User: The target is cystatin-A-like, from Mytilus.

Target sequence: MADIIIGGYEDEQRSDVEVQALVDNNPEMRTDVQRARHGIDPGHMTSLTYRRQIVAGTNFIVKVFTENNEYLLLFIFQSLPYTKEQPKLTSLRVTSAIETF

Starting antibody Fv, numbered sequentially along each chain: VH: QVQLVQSGSELKKPGASVKVSCKASEYTFTGSFINWVKQAPGQGFEWMGWILTKNGEPTYAQGFTGRFVFSLDTSVSTAYLQISSLKAEDTATYYCANEPDSILDYWGQGTTVTVSS VL: DVVMTQTPPSLPVNPGEPASISCRSSQSLLNAFGNNRLHWYLQKPGQSPQLLIYKASNRASGVPDRFSGSGSGTDFTLKISWVEAEDVGVYFCSQSLQITDTFGGGTKLEIK

This is the structural model for those sequences.
Amino acid sequence: MADIIIGGYEDEQRSDVEVQALVDNNPEMRTDVQRARHGIDPGHMTSLTYRRQIVAGTNFIVKVFTENNEYLLLFIFQSLPYTKEQPKLTSLRVTSAIETF
Amino acid sequence: QVQLVQSGSELKKPGASVKVSCKASEYTFTGSFINWVKQAPGQGFEWMGWILTKNGEPTYAQGFTGRFVFSLDTSVSTAYLQISSLKAEDTATYYCANEPDSILDYWGQGTTVTVSS
Amino acid sequence: DVVMTQTPPSLPVNPGEPASISCRSSQSLLNAFGNNRLHWYLQKPGQSPQLLIYKASNRASGVPDRFSGSGSGTDFTLKISWVEAEDVGVYFCSQSLQITDTFGGGTKLEIK
């Protein structure tokens, strides 16, 4: 999808059960991450922190820790609720524990 | 029943070090964030940071990035706060707290560290 | 950091009277999912804090229904519909929207 829209993102925030659900409740999310990681299955992805950007819907950047001891930034788009669409992985980036985003 | 049990209160001199322990149940400890919070005498609370129990990676609040070290011993489901080069301003009660849903719901009983000459 | 401004700092009440405590934040605490990340704690004398209300209006387990929370965005209120002697202590609001949790300055509730 699109590159990071840094100027419109809110400050990095703590994850919560709703952010974890963006990662957990869409069964295609893990598969999409695996595909983007060249077949490497991330296992369970623990959300650590996130940023959001209000657009027509919401862009999220979610920092996760994988079962492979890797840190990833997941770029996820959540359309407006009335569309009834699932959250979609638009890109991802490998990161580190200390990298700010 | 979630309980966080902290080590006993300590009297220290300036320049010394202290290590506060926070023991959780194995269930509560696994896959959680252990937070540390400072309450100076007669004052409110100041969040110091957290440590992720999955990998022992600490995050420190600004102002707590120097003399303060969070660590774990996962074999006994225990988190530690170590403060080096103690100053009078470190006199406080230190709490560990666990968070479901990023809410500090489960607090230890507190450990009072008194730093005096 | 989000500044939490809590009023009043001291609240003397008679047993059986209602009490009300205000908390204002320097920015909105409403997250992307419609939750206000504002919480209320009671620290009884000599004890650690206990969670009373989470996400502005939800009572924590075991908290009597005489405690209620309301508000949204930047303005929040904790109400006690009738005060009992066991309610004595310092009440704090906090926010968990940002990575750095911040707390209000506290309200000391006392029996007159």

All structures and binding outcomes here are computed rather than measured. What happens with F to L at VL position 33 and D to G at VL position 101?

Model: The modelled interface deteriorates sharply. VL F33 originally rests against target E18, V19, L22 and F60, while VL D101 forms a salt bridge with target R14. The new design cannot be placed reliably on the target, and the effects of the substitutions cannot be separated. The start remains the working design.

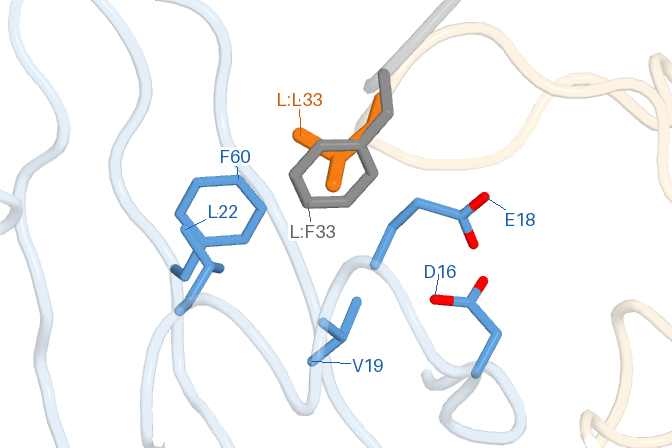
F to L at VL position 33 near target E18, V19, L22 and F60, with the old side chain gray, the new one orange and target residues blue. Each close-up shows one of several predicted models, with close polar atoms joined by dashes; the text counts only contacts that most of the models share.

User: What about N to A at VL position 31?

Model: This is a better predicted binder and becomes the working design. The asparagine's hydrogen bond to target D16 goes, and alanine only grazes target Q13, Y50 and R52. However, VL A32 now meets target Y50, and VH L52 meets target L48. The smaller side chain may let the loops settle more favorably.

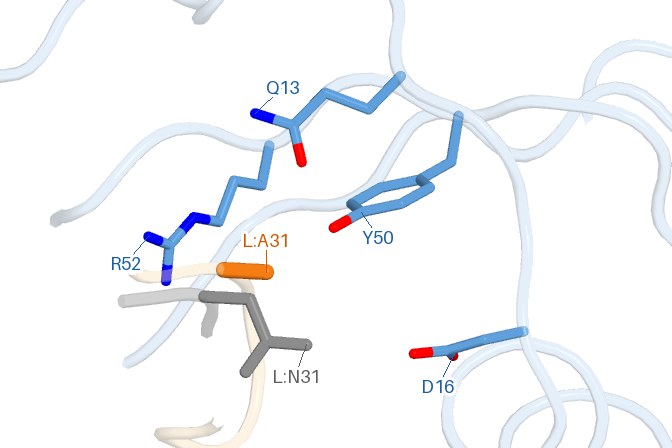
N to A at VL position 31, with target Q13, D16, Y50 and R52.

User: And S to T at VH position 102?

Model: Predicted binding is poorer, so serine stays. It lies against target R14 and hydrogen-bonds to the backbone of target S15, whereas threonine contacts target D16 instead. The added methyl group may keep the hydroxyl from pointing at its partner.

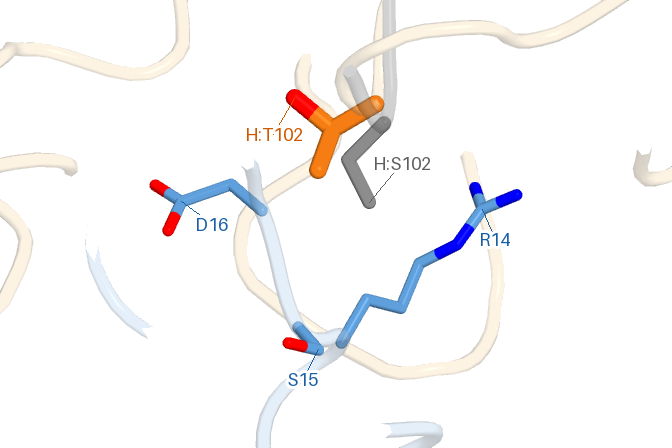
S to T at VH position 102, with target R14, S15 and D16.

User: How does I to L at VL position 99 fare?

Model: The modelled interface deteriorates, and the substitution is set aside. Leucine keeps the contacts with target E12 and T49 and the backbone hydrogen bond to target R14, but loses isoleucine's packing against that arginine. VH L52 also parts from target L48. Moving the side-chain branch seems to loosen the fit in this setting.

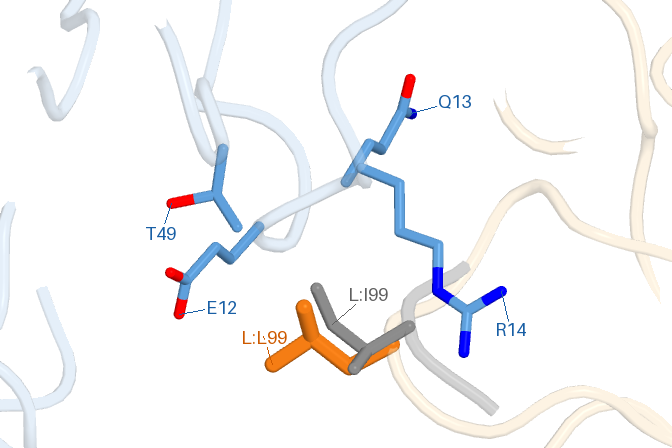
I to L at VL position 99, with target E12, Q13, R14 and T49.

User: What about D to Q at VH position 101 with F to W at VL position 33?

Model: The pair makes a poorer predicted binder and is dropped. Glutamine still touches target V17 but lacks aspartate's hydrogen bond to its backbone, which may outweigh removing a negative charge near target D16. Tryptophan covers the same target residues as phenylalanine, though neighboring VL A32 loses its packing against target Y50. Either substitution could be responsible.

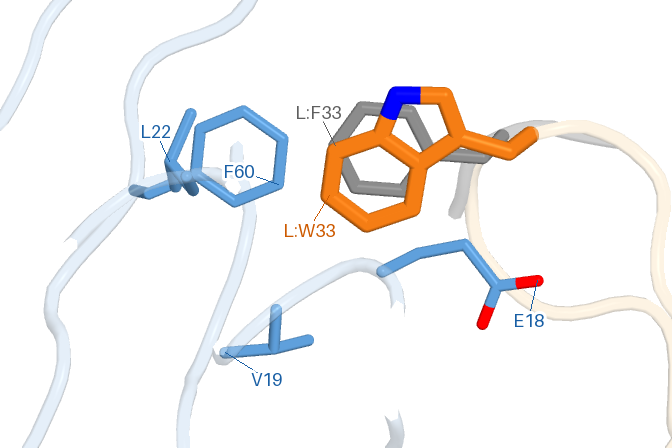
F to W at VL position 33, with target E18, V19, L22 and F60.

User: What does L to F at VH position 52 do?

Model: It improves the modelled interface and joins the working design. Leucine reaches only target L48, while phenylalanine also meets target F65 and Y71. The broader ring plausibly suits this hydrophobic, aromatic patch on the strands, even though VH K54 stops packing against target T46.

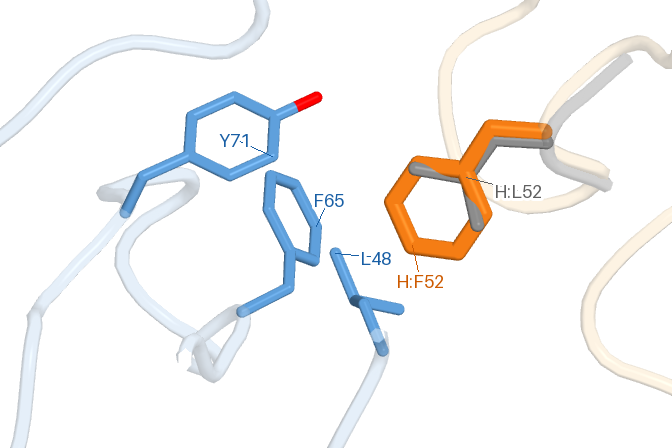
L to F at VH position 52, with target L48, F65 and Y71.

User: And I to A at VH position 103 with I to L at VL position 99?

Model: The result is a better predicted binder, and both are carried forward. VH position 103 has no consistent target contact before or after. VL L99 retains target E12 but gives up target T49 and the backbone hydrogen bond to target R14. Elsewhere, VL K55 gains a salt bridge with target D16, and VH F52 reaches target T46. Since leucine alone is unfavorable in an earlier design, the alanine may help indirectly, although VH F52 is now present too.

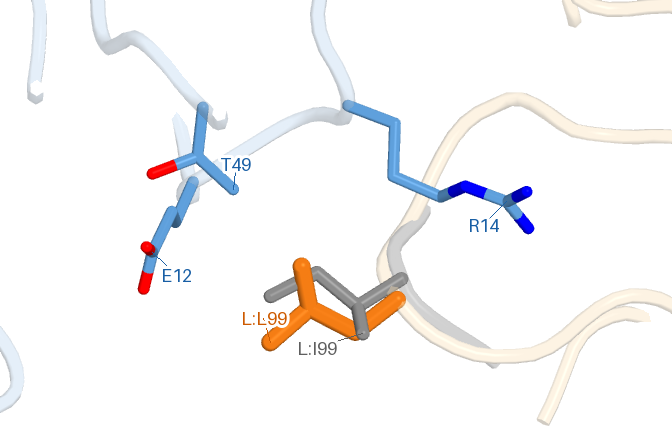
I to L at VL position 99, with target E12, R14 and T49.

User: What about Q to T at VL position 98?

Model: The modelled interface is essentially unchanged, so the working design keeps glutamine. That residue skims target D11 through R14, and threonine skims only R14, while VL L99 picks up target Q13. Neither side chain appears to contribute much here.

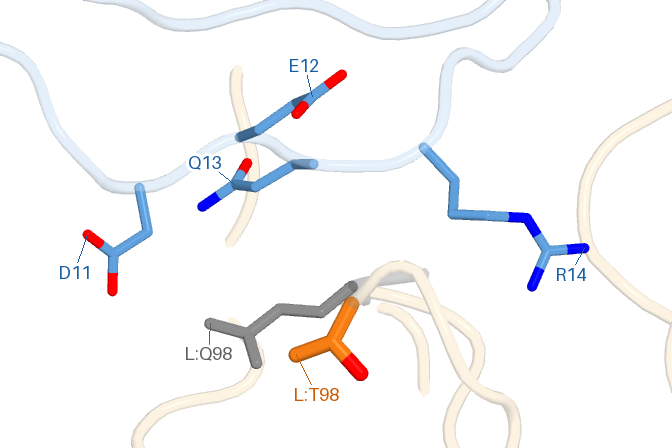
Q to T at VL position 98, with target D11, E12, Q13 and R14.

User: How about D to E at VH position 101 with A to L at VL position 32?

Model: This design is a far poorer predicted binder and is discarded. Beforehand, VH D101 hydrogen-bonds to the backbone of target V17, and VL A32 nestles against target Y50, R52 and F60. Both replacements are larger and might crowd these sites, but no dependable bound arrangement emerges to show it.

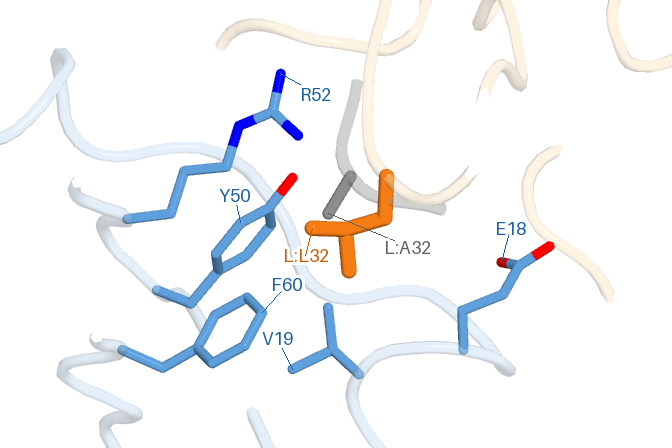
A to L at VL position 32, with target E18, V19, Y50, R52 and F60.

User: What follows from A to G at VL position 31 and L to V at VL position 97?

Model: The modelled interface deteriorates greatly, and neither is kept. Glycine, like alanine, only brushes the target. Valine still meets target Q13 but loses leucine's backbone-to-backbone hydrogen bond with target R14, and VL F33 loses target L22. Glycine's flexibility or valine's branching near the backbone may disturb the loops, though these modest contact changes hardly explain so large a decline.

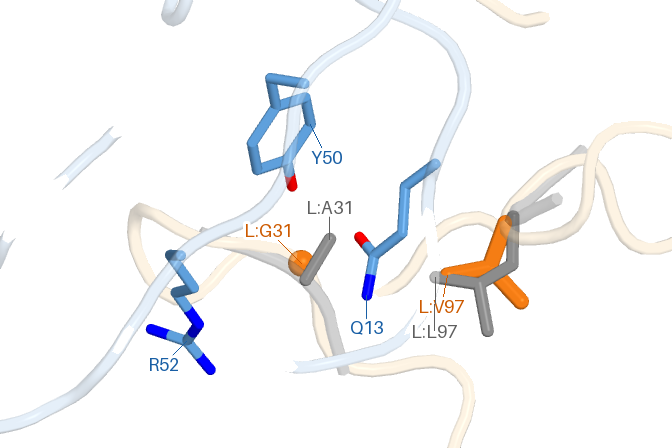
L to V at VL position 97 and A to G at VL position 31, with target Q13, Y50 and R52.

User: And A to Y at VL position 32?

Model: Predicted binding is much poorer, so alanine stays. It fits against target Y50, R52 and F60, with its backbone hydrogen-bonded to Y50, while the tyrosine design yields no trustworthy placement. Along with the earlier design carrying leucine here, this suggests there is room only for a small side chain.

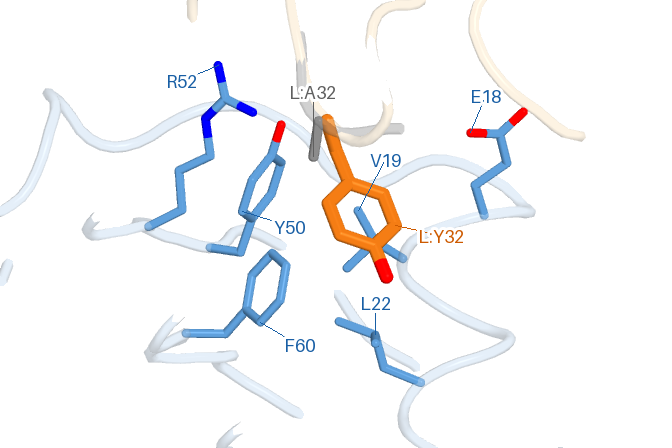
A to Y at VL position 32, with target E18, V19, L22, Y50, R52 and F60.

User: What about E to M at VH position 99 with F to N at VL position 33?

Model: The modelled interface deteriorates severely, leaving the working design as it is. Methionine touches target R14 but cannot form glutamate's salt bridge. Asparagine keeps target V19 and makes hydrogen bonds to target D16 and Y50, yet abandons target E18, L22 and F60. Polar bonds may be a poor trade for hydrophobic burial, but neither substitution is isolated.

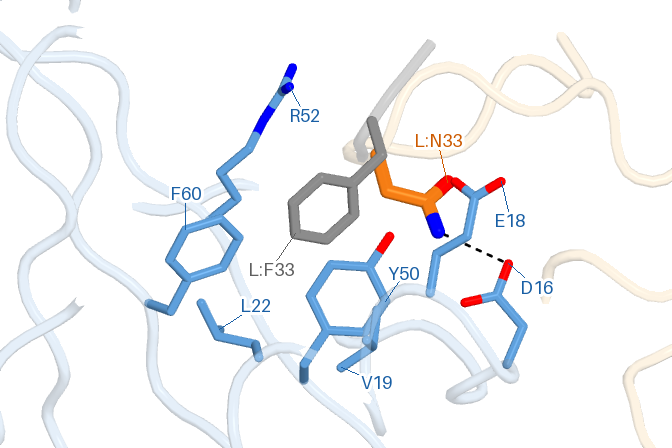
F to N at VL position 33, with target D16, E18, V19, L22, Y50 and F60.

User: What about E to R at VH position 99 with Q to T at VL position 98?

Model: The modelled interface improves, and both enter the working design. VH R99 trades the salt bridge with target R14 for packing against it, despite their like charges. VL T98 makes a backbone hydrogen bond to that same arginine, which glutamine only skims. VL L99 also gains target Q13 and R14, and VL N35 hydrogen-bonds to target D16. Threonine alone makes little difference, which points to VH R99 or the combination. Arginines can stack, and nearby acidic residues may ease the repulsion.

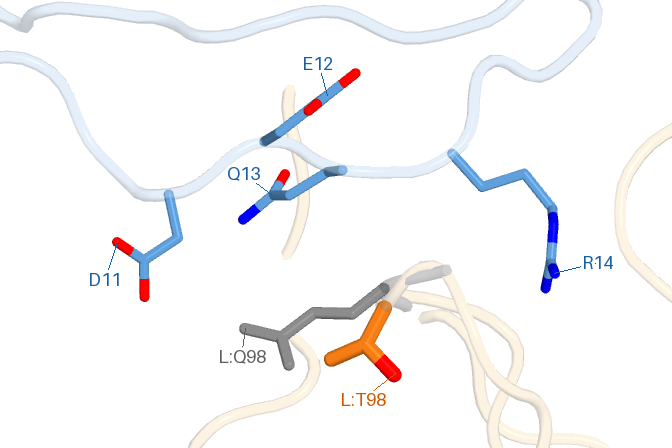
Q to T at VL position 98, beside target D11, E12, Q13 and R14.

User: How do S to Y at VL position 96 and T to L at VL position 100 fare?

Model: They give a much poorer predicted binder and are not retained. Both positions have only marginal contact with target R14, before and after. Yet VH R99 loses its packing against that residue, and VH D101 loses its hydrogen bond to the backbone of target V17. The added bulk may displace the neighboring VH loop.

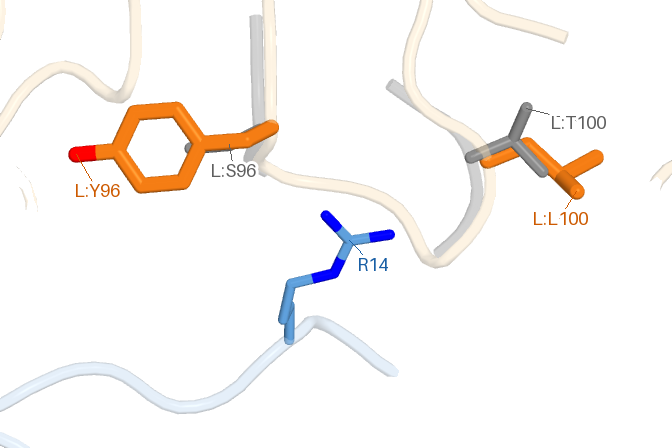
S to Y at VL position 96 and T to L at VL position 100, with target R14.

User: And D to S at VL position 101?

Model: The modelled interface deteriorates, so aspartate remains. Its salt bridge with target R14 gives way to a glancing contact from serine. VH R99 no longer packs against that arginine, and VH D101 again loses its hydrogen bond to target V17. The negative charge probably helps hold target R14 in place.

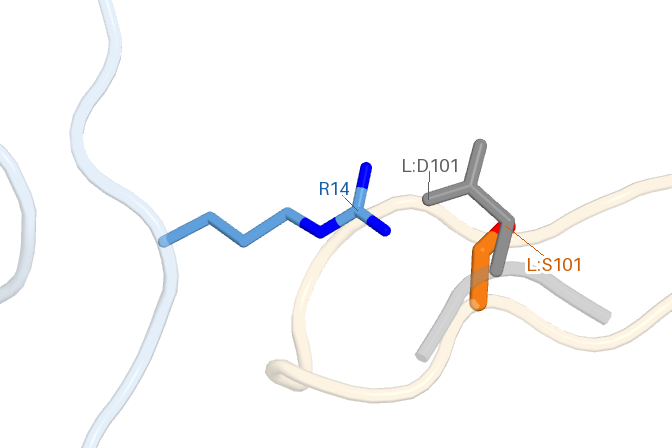
D to S at VL position 101, with target R14.

User: Which design is best overall, and what does this target want?

Model: The working design is best, a far better predicted binder than the start, with a confidently modelled interface. It carries F52, R99 and A103 in VH, and A31, T98 and L99 in VL.

Its sequence: VH: QVQLVQSGSELKKPGASVKVSCKASEYTFTGSFINWVKQAPGQGFEWMGWIFTKNGEPTYAQGFTGRFVFSLDTSVSTAYLQISSLKAEDTATYYCANRPDSALDYWGQGTTVTVSS VL: DVVMTQTPPSLPVNPGEPASISCRSSQSLLAAFGNNRLHWYLQKPGQSPQLLIYKASNRASGVPDRFSGSGSGTDFTLKISWVEAEDVGVYFCSQSLTLTDTFGGGTKLEIK

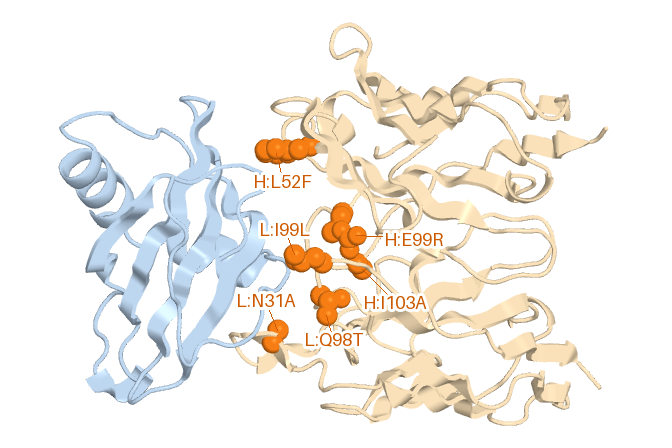
The whole final complex, with the target pale blue, the binder pale orange and side chains that differ from the start as orange spheres.

The predictions favor enclosing target R14, with an acidic side chain at VL 101, packing from VH W50, VH R99 and VL L99, and backbone hydrogen bonds from VL 97 to 99. Nearby, target D16 pairs with basic VL R37 and VL K55 and with polar VL N35, while aspartate at VH 101 reaches the backbone of target V17.

They also favor phenylalanine on both hydrophobic patches: at VH 52 by target L48 and F65, and at VL 33 by target V19, L22 and F60, although VL 33 is only ever changed alongside another position. Small residues suit the rest, with alanine at VL 31 and VL 32 and serine at VH 102.

They disfavor bulk at VL 32, removing the charge at VL 101, enlarging VL 96 and VL 100 together, and pairing glycine at VL 31 with valine at VL 97.